Side-chain replacements in a nanobody designed against a MalT-like TPR protein

Target, the MalT-like TPR region domain-containing protein of Allomeiothermus silvanus (possibly a single domain): MKAAQTLQKALRLLERGQWNSALEELRLAIHYAGRENDLVTEVQARVALGGALLSAPFASMQQGSRALPLREARIQLEQALKLAAGLEDQDLVRAEVSRAHELLGALPQT

Starting nanobody (VHH): EVQLVESGGGVVQPGGSLRLSCVASRIISGIKFMAWYRQTPGNQRDWLATIASSGGTDYADSVKGRFTVSRDNAKNTVYLQMNSLRPEDTALYYCRDSTNGYWGQGTLVTVSS

Computed backbone of the complex, before any changes:
């Protein structure tokens, strides 16, 4: 319950372009989802975090290097896919799985 | 990527104490949430305790007052002090980098008379 509420707050922050606050709330939502064993919310929050980290403002705001946001995004998306694969009802996160594959496929090879 | 190695598990009598350690392969001061979980066969992993990079802690009701989580950033180590152990505390204990979703391999704790 707390995880889902925190995720919704993070999504509203993303809509308003409050990127740094949204990232903090997404990480907090991940934390609460782990405590609550809320696997669906954990997948959702990790995919949202991965997507947010790949949005353009972070690369320019971090003085030209995209290596750190790209690495964190890959970690979050891969962990979300691993978690989703273990769910009893994977249909609950079908959109998130598709999004994660799309985002990972668009990442440069390192 | 974080590699986590738990140690300190063993066999102990009811009422006894154990201290578990979790050594991380990278500096844990940059990891926002570290946690301890345990698992019995056929069951999901149960959350026990979390320690934030700020030092803040939180505990599951089942272990509150008996278990204490702490961290030593200089040693890249998180600890779980377990007191007043009971047979139902018998489990495989895992350390987790909760922020990035990485798990250790686990250390076995057996509480038996």

The site covered target residues Arg27 to Arg46, helical apart from a loop at Asn37, and a further helical patch from Ile75 to Gln79. In the starting complex, binder Phe33 (CDR1) and Thr50 (CDR2) lay against target His31. Target Arg35 rested on binder Trp47 and formed a salt bridge with binder Asp58, while framework residues Tyr37 and Gln44 hydrogen-bonded to the target's Gly34 backbone and Asn37, respectively. CDR3 met target Glu42, Arg46, Ile75 and Gln76.

All structures and binding effects described here were computed rather than measured. Residues were numbered sequentially along each chain, not by an antibody scheme. Each mutant carried replacements in the binder and was compared with its parent, the best design so far, termed the reference.

1. Phe33Tyr with Thr50Pro was predicted to impair binding severely. Both original side chains had rested against target His31, and the mutant could not be placed reliably on the target. Proline may have distorted the strand leading into CDR2, although its effect could not be separated from that of the added hydroxyl. The starting design remained the reference.

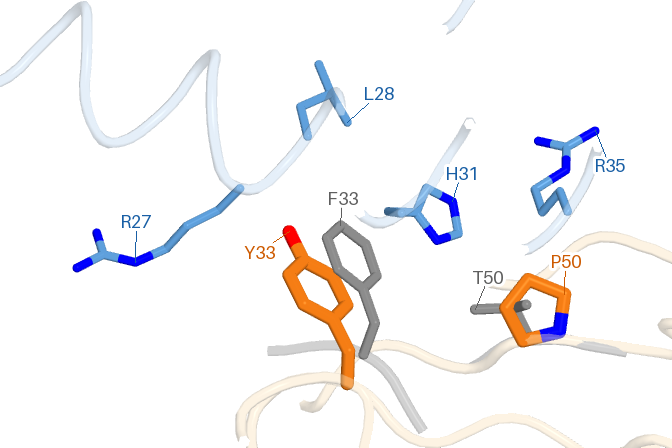
Phe33Tyr and Thr50Pro are overlaid on the reference pose, with old side chains in gray, new ones in orange, and target Arg27, Leu28, His31 and Arg35 in blue. These views use one predicted model apiece and draw its polar contacts as dashes; the description keeps to bonds found in a majority of the models.

2. With Ser98Gly and Tyr102Pro, both in CDR3, predicted affinity fell sharply. Binder Ser98 had made a backbone hydrogen bond to target Arg46, and Tyr102 had only grazed target Ile75 and Gln79. No dependable binding mode emerged. Glycine loosens a backbone and proline constrains it, so an altered loop shape was a plausible cause.

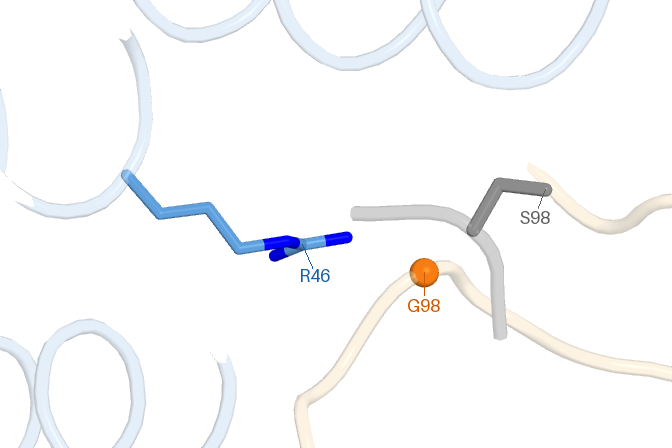
Ser98Gly is overlaid on the reference pose beside target Arg46.

3. The reciprocal pair, Ser98Pro and Tyr102Gly, was expected to hurt binding greatly. The mutant had no well-defined position, leaving the fate of the backbone bond to target Arg46 unknown. Together with mutant 2, it suggested that CDR3 tolerated this glycine and proline pairing poorly in either order.

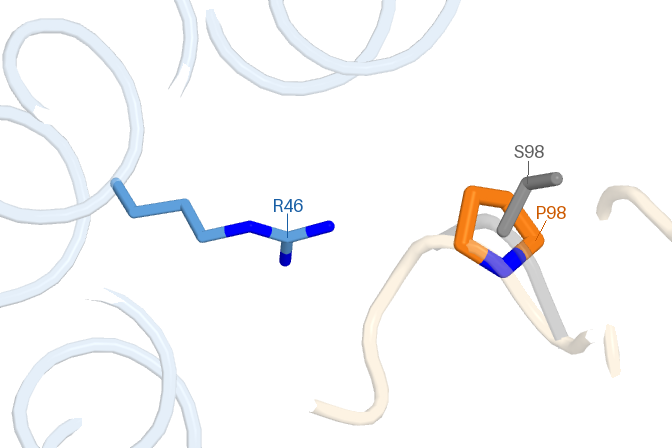
Ser98Pro is superimposed on the reference pose with target Arg46.

4. Gly30Ser and Thr99Asp raised predicted affinity. Binder position 30 made no persistent target contact before or after, and Asp99 kept the backbone hydrogen bonds that threonine had made to target Arg46 and Gln76. The contacts therefore did not explain the gain, although a negative charge may have suited this arginine-rich surface. Both replacements were carried forward.

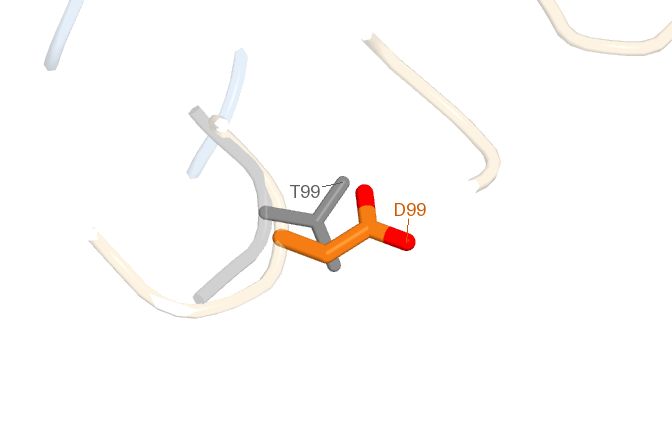
Thr99Asp is shown with no target residue close enough to be drawn.

5. Ala52Lys with Ser98Asp was predicted to improve binding. Neither residue at binder position 52 touched the target consistently. Asp98 preserved the backbone bond to target Arg46 and added a hydrogen bond to target His31, whose imidazole can donate to a carboxylate. Binder Tyr102 also settled against target Gln79. The new hydrogen bond was a plausible contributor, though Asp98 was not tested alone. This mutant became the reference.

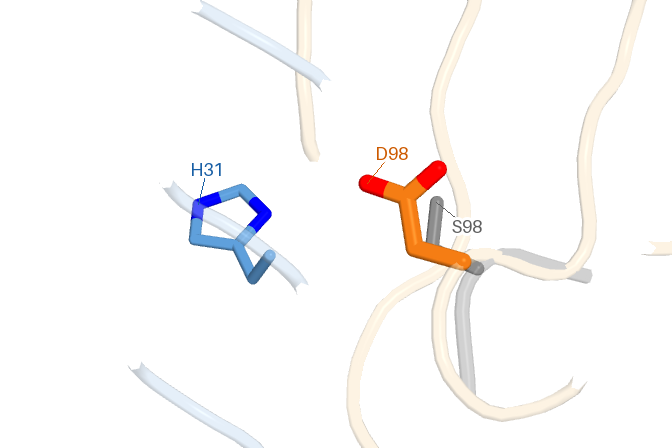
Ser98Asp is shown with target His31.

6. Arg96Leu and Tyr102His caused a large fall in predicted affinity. Binder Arg96 had formed a salt bridge with target Glu42, despite lying near the like-charged target Arg46, and Tyr102 had leaned on target Ile75 and Gln79. No reliable complex was obtained. Leucine would remove both the repulsion and the salt bridge, probably an unfavorable exchange, while histidine offered a smaller packing surface than tyrosine.

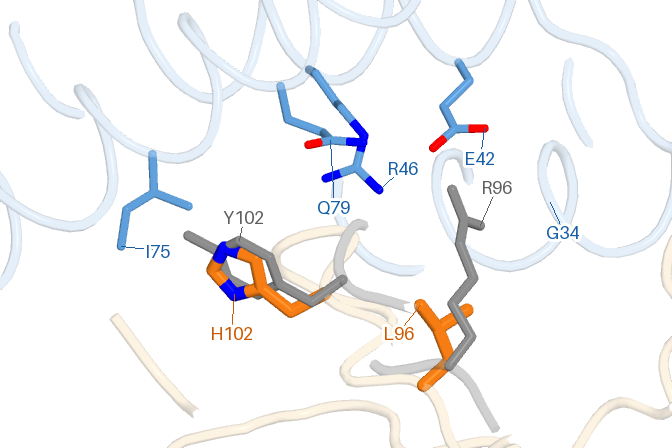
Arg96Leu and Tyr102His are shown with target Gly34, Glu42, Arg46, Ile75 and Gln79.

7. Combining Asp58Tyr with Arg96Leu was expected to hurt binding severely. The replacements removed the charges that had paired with target Arg35 and Glu42, respectively, and the binder's placement became uncertain. The recurrence of Arg96Leu in heavily impaired mutants pointed to a role for the arginine, without establishing the cost of losing Asp58.

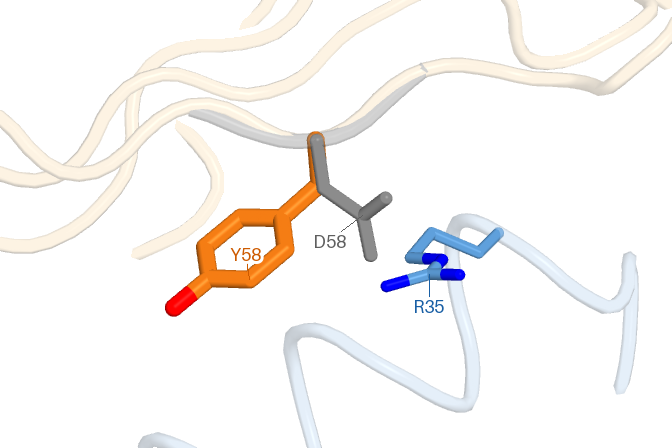
Asp58Tyr is overlaid on the reference pose beside target Arg35.

8. For Phe33Gly with Asp98Thr, predicted affinity dropped steeply. Binder Phe33 had covered target Leu28 and His31, and Asp98 had hydrogen-bonded to the same histidine. The mutant adopted no clear binding mode. Glycine removed the ring and threonine the carboxylate, so the hold on target His31 was probably weakened from both positions.

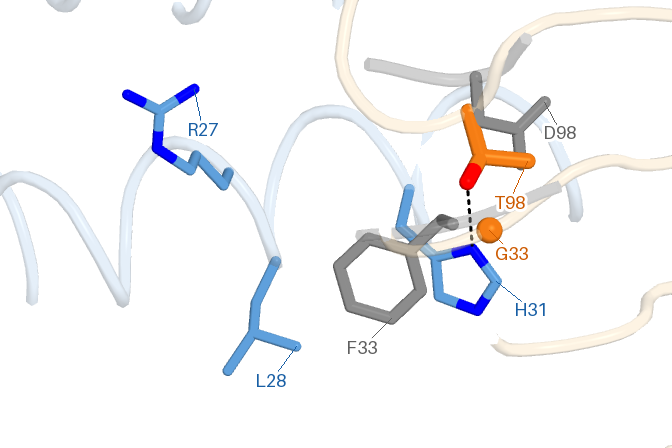
Phe33Gly and Asp98Thr are shown with target Arg27, Leu28 and His31.

9. Arg96Lys with Gly101Ser was predicted to impair binding markedly. Lys96 lost the salt bridge to target Glu42 yet stayed near target Arg46, suggesting that positive charge could not substitute for arginine's reach and geometry. Ser101 only brushed target Arg46 and Gln79, whereas glycine had made a backbone hydrogen bond to the latter. Binder Asn100 also lost its hydrogen bond to target Gln76, and binder Tyr102 its packing against target Ile75.

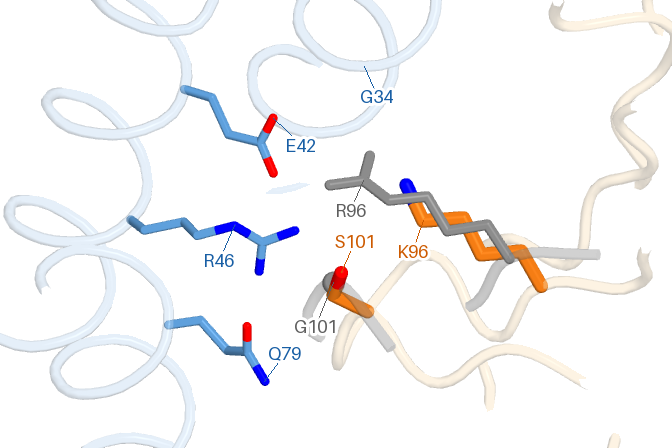
Arg96Lys and Gly101Ser appear with target Gly34, Glu42, Arg46 and Gln79.

10. Phe33Met and Asp98Glu lowered predicted affinity substantially. Methionine retained contact with target His31 but not Leu28. Glutamate kept the backbone bond to target Arg46 but lost the bond to His31, perhaps because its extra methylene misplaced the carboxylate. In addition, binder Lys32 approached the like-charged target Arg27, and binder Asn100 no longer bonded to target Gln76.

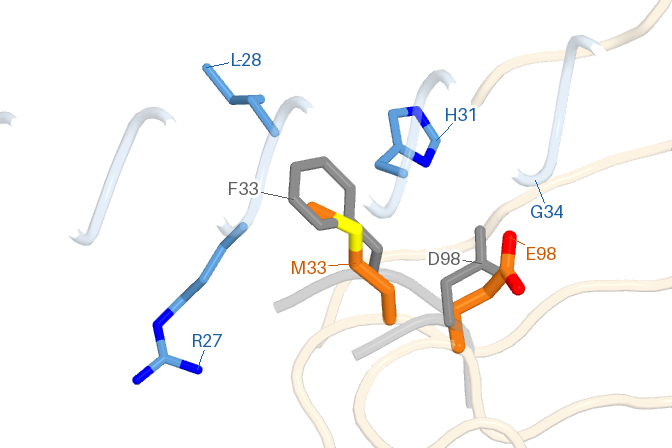
Phe33Met and Asp98Glu appear with target Arg27, Leu28, His31 and Gly34.

11. Asp98Glu with Tyr102Phe was expected to hurt binding. Phe102 preserved the packing against target Ile75 and Gln79, but Glu98 again failed to bond to target His31. Binder Phe33 lost contact with target Leu28, and binder Asn100 its bond to target Gln76. The decline was milder than in mutant 10, suggesting that, alongside Glu98, losing the ring at position 33 cost more than losing the hydroxyl at 102.

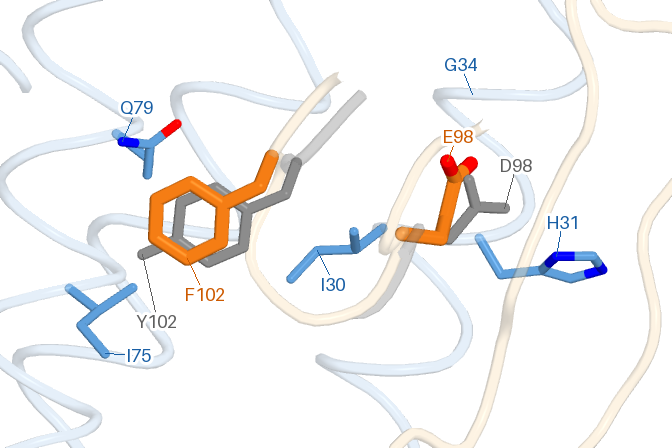
Asp98Glu and Tyr102Phe are shown with target Ile30, His31, Gly34, Ile75 and Gln79.

12. With Lys32Tyr and Asp98Leu, predicted affinity fell far below that of the reference. Binder Lys32 had made only glancing contact with target Glu24, whereas Asp98 had bonded to target His31 and Arg46. The mutant could not be positioned with any certainty. Leucine's side chain cannot hydrogen-bond, which may have contributed. Mutant 5 remained the reference.

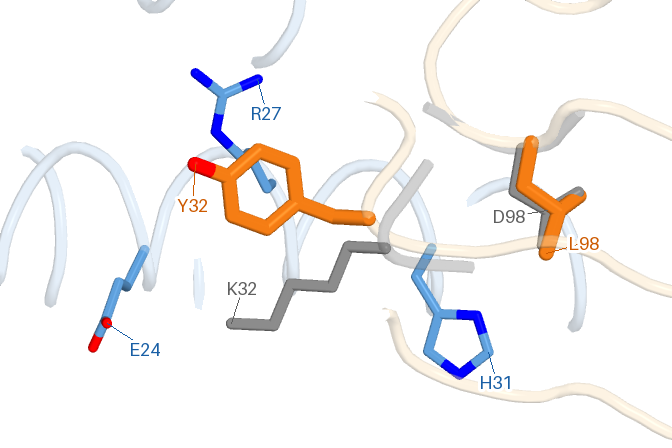
Lys32Tyr and Asp98Leu are shown with target Glu24, Arg27 and His31.

13. Phe33Tyr and Asp98Asn were together predicted to impair binding. Tyr33 still lay against target His31 but no longer against Leu28. Asn98 retained the backbone bond to target Arg46 without bonding to His31, and binder Asn100 lost its bond to target Gln76. Because asparagine resembles aspartate in size, the missing histidine contact suggested that charge mattered at position 98 as well as length.

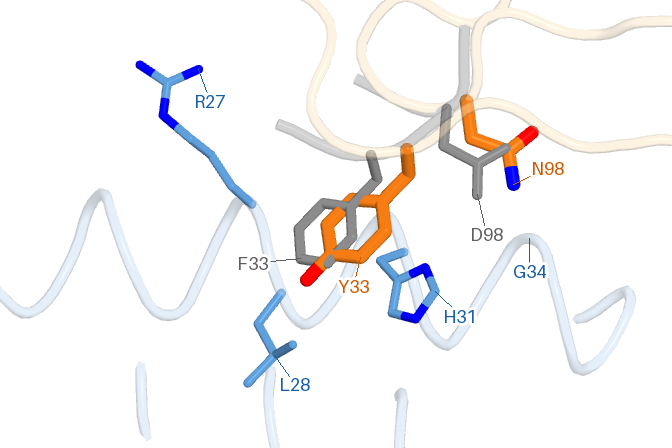
Phe33Tyr and Asp98Asn appear with target Arg27, Leu28, His31 and Gly34.

14. Asp99Leu with Tyr102Arg was expected to help binding. Leu99 kept the backbone bonds to target Arg46 and Gln76 and gained packing against target Arg27 and Ile30. Arg102 merely skimmed target Gln79, giving up the tyrosine's packing. Binder Asn100 lost its contacts with target Ile75 and Gln76, and binder Lys32 drew near the positive charge of target Arg27. Leucine's nonpolar contact with the isoleucine and, presumably, the arginine's aliphatic stem may have outweighed these losses, although Arg102 could also have contributed. Both replacements entered the reference.

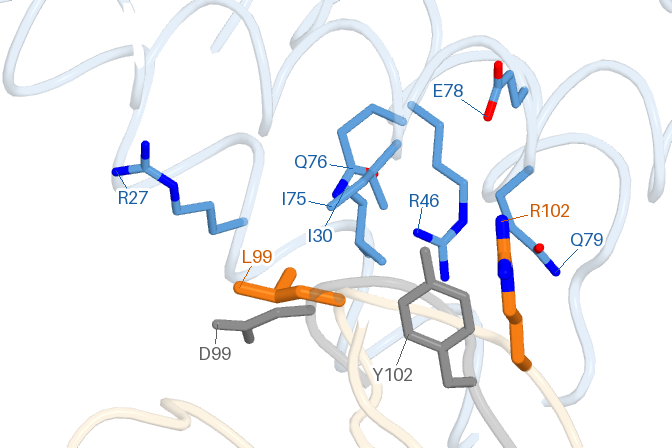
Asp99Leu and Tyr102Arg are shown with target Arg27, Ile30, Arg46, Ile75, Gln76, Glu78 and Gln79.

15. Phe33Trp and Asp98Tyr produced a steep fall in predicted affinity. In the reference, binder Phe33 fitted against target Arg27, Leu28 and His31, with binder Asp98 engaging the same histidine. No trustworthy arrangement was found for the mutant, possibly because the larger side chains crowded this part of the site.

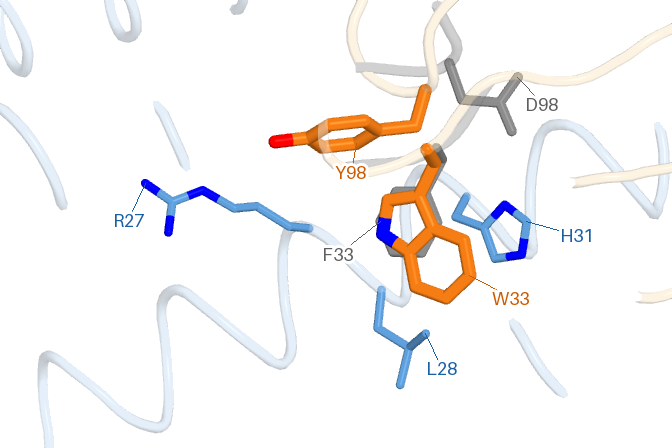
Phe33Trp and Asp98Tyr are overlaid on the reference pose with target Arg27, Leu28 and His31.

16. Arg26Tyr with Asp98Arg was predicted to impair binding greatly. Binder Arg26 had no lasting target contact in the reference, whereas Asp98 had bonded to target His31 and Arg46. The mutant's binding mode was unresolved. A long, positive side chain at position 98, facing an already basic surface, seemed the likelier cause.

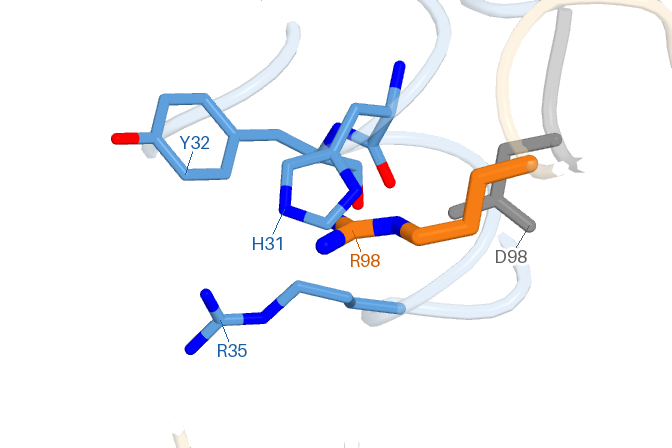
Asp98Arg is superimposed on the reference pose with target His31, Tyr32 and Arg35.

17. With Thr50Tyr and Asp98Asn, predicted affinity fell. Both original residues had engaged target His31, but the mutant was modelled in a different position, with Tyr50 against target Val97, Ser98 and His101, and binder Asn98 against target Leu104. These contacts reflected relocation of the binder, perhaps because a bulky ring and the loss of the carboxylate made the original site less suitable.

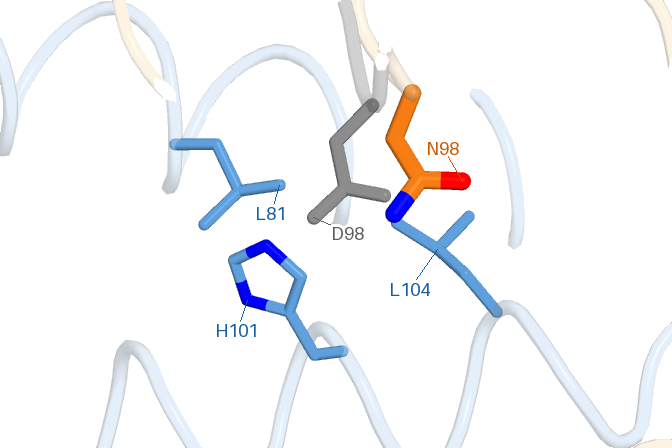
Asp98Asn is shown with target Leu81, His101 and Leu104, the reference binder being overlaid on the mutant's pose.

18. Lys32Asn with Arg102Ile was expected to hurt binding. Asn32 removed the like-charge pairing with target Arg27 but also most of the lysine's packing there, and Ile102 lost the arginine's faint contact with target Gln79. Binder Tyr37 regained a hydrogen bond to the target Gly34 backbone, while binder Gln44 and Gly101 lost theirs to target Asn37 and Gln79, respectively. Relieving the repulsion apparently did not repay the lost contacts, and neither replacement was kept.

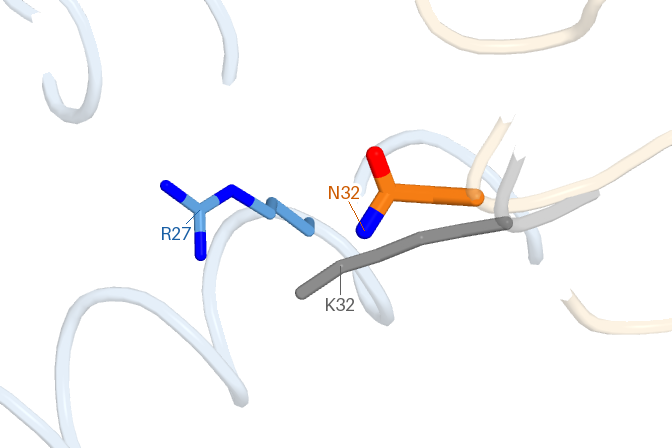
Lys32Asn is shown with target Arg27.

The best design overall was mutant 14, which carried Gly30Ser, Ala52Lys, Ser98Asp, Thr99Leu and Tyr102Arg relative to the start. Its modelled interface was well defined, and its predicted binding was far better than that of the starting nanobody.

Final sequence: EVQLVESGGGVVQPGGSLRLSCVASRIISSIKFMAWYRQTPGNQRDWLATIKSSGGTDYADSVKGRFTVSRDNAKNTVYLQMNSLRPEDTALYYCRDDLNGRWGQGTLVTVSS

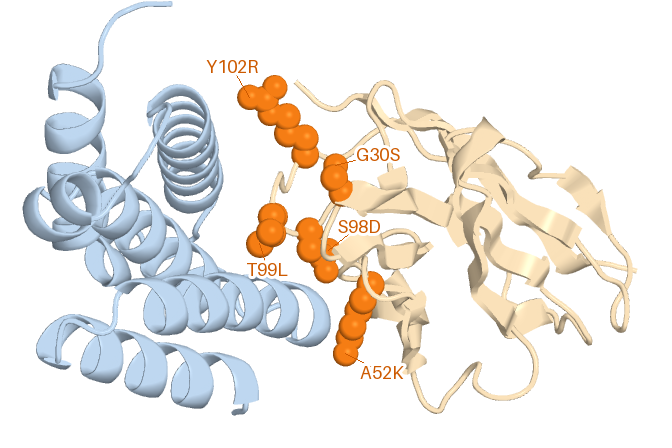
The whole final complex is shown with the target in pale blue, the binder in pale orange, and side chains that differ from the start as orange spheres.

Taken together, the predictions favored a binder that surrounded target His31 with phenylalanine at position 33, a small residue such as threonine at 50, and aspartate at 98, the only residue tried there that was seen to bond to the histidine. They also favored keeping binder Arg96 opposite target Glu42, binder Asp58 and Trp47 at target Arg35, and framework Tyr37 and Gln44 against target Gly34 and Asn37. The CDR3 backbone at 98, 99 and Gly101 supplied hydrogen bonds to target Arg46, Gln76 and Gln79. Position 99 kept its bonds with varied side chains, with leucine adding packing against target Arg27 and Ile30, while position 102 did not require an aromatic ring.

The predictions disfavored introducing glycine and proline together into CDR3, exchanging Arg96 even for lysine, resizing Phe33, and lengthening, neutralizing or reversing the charge of Asp98. Removing a like-charge contact brought no predicted benefit where packing or a salt bridge went with it. Because every mutant carried paired replacements, these preferences for individual positions remained inferences.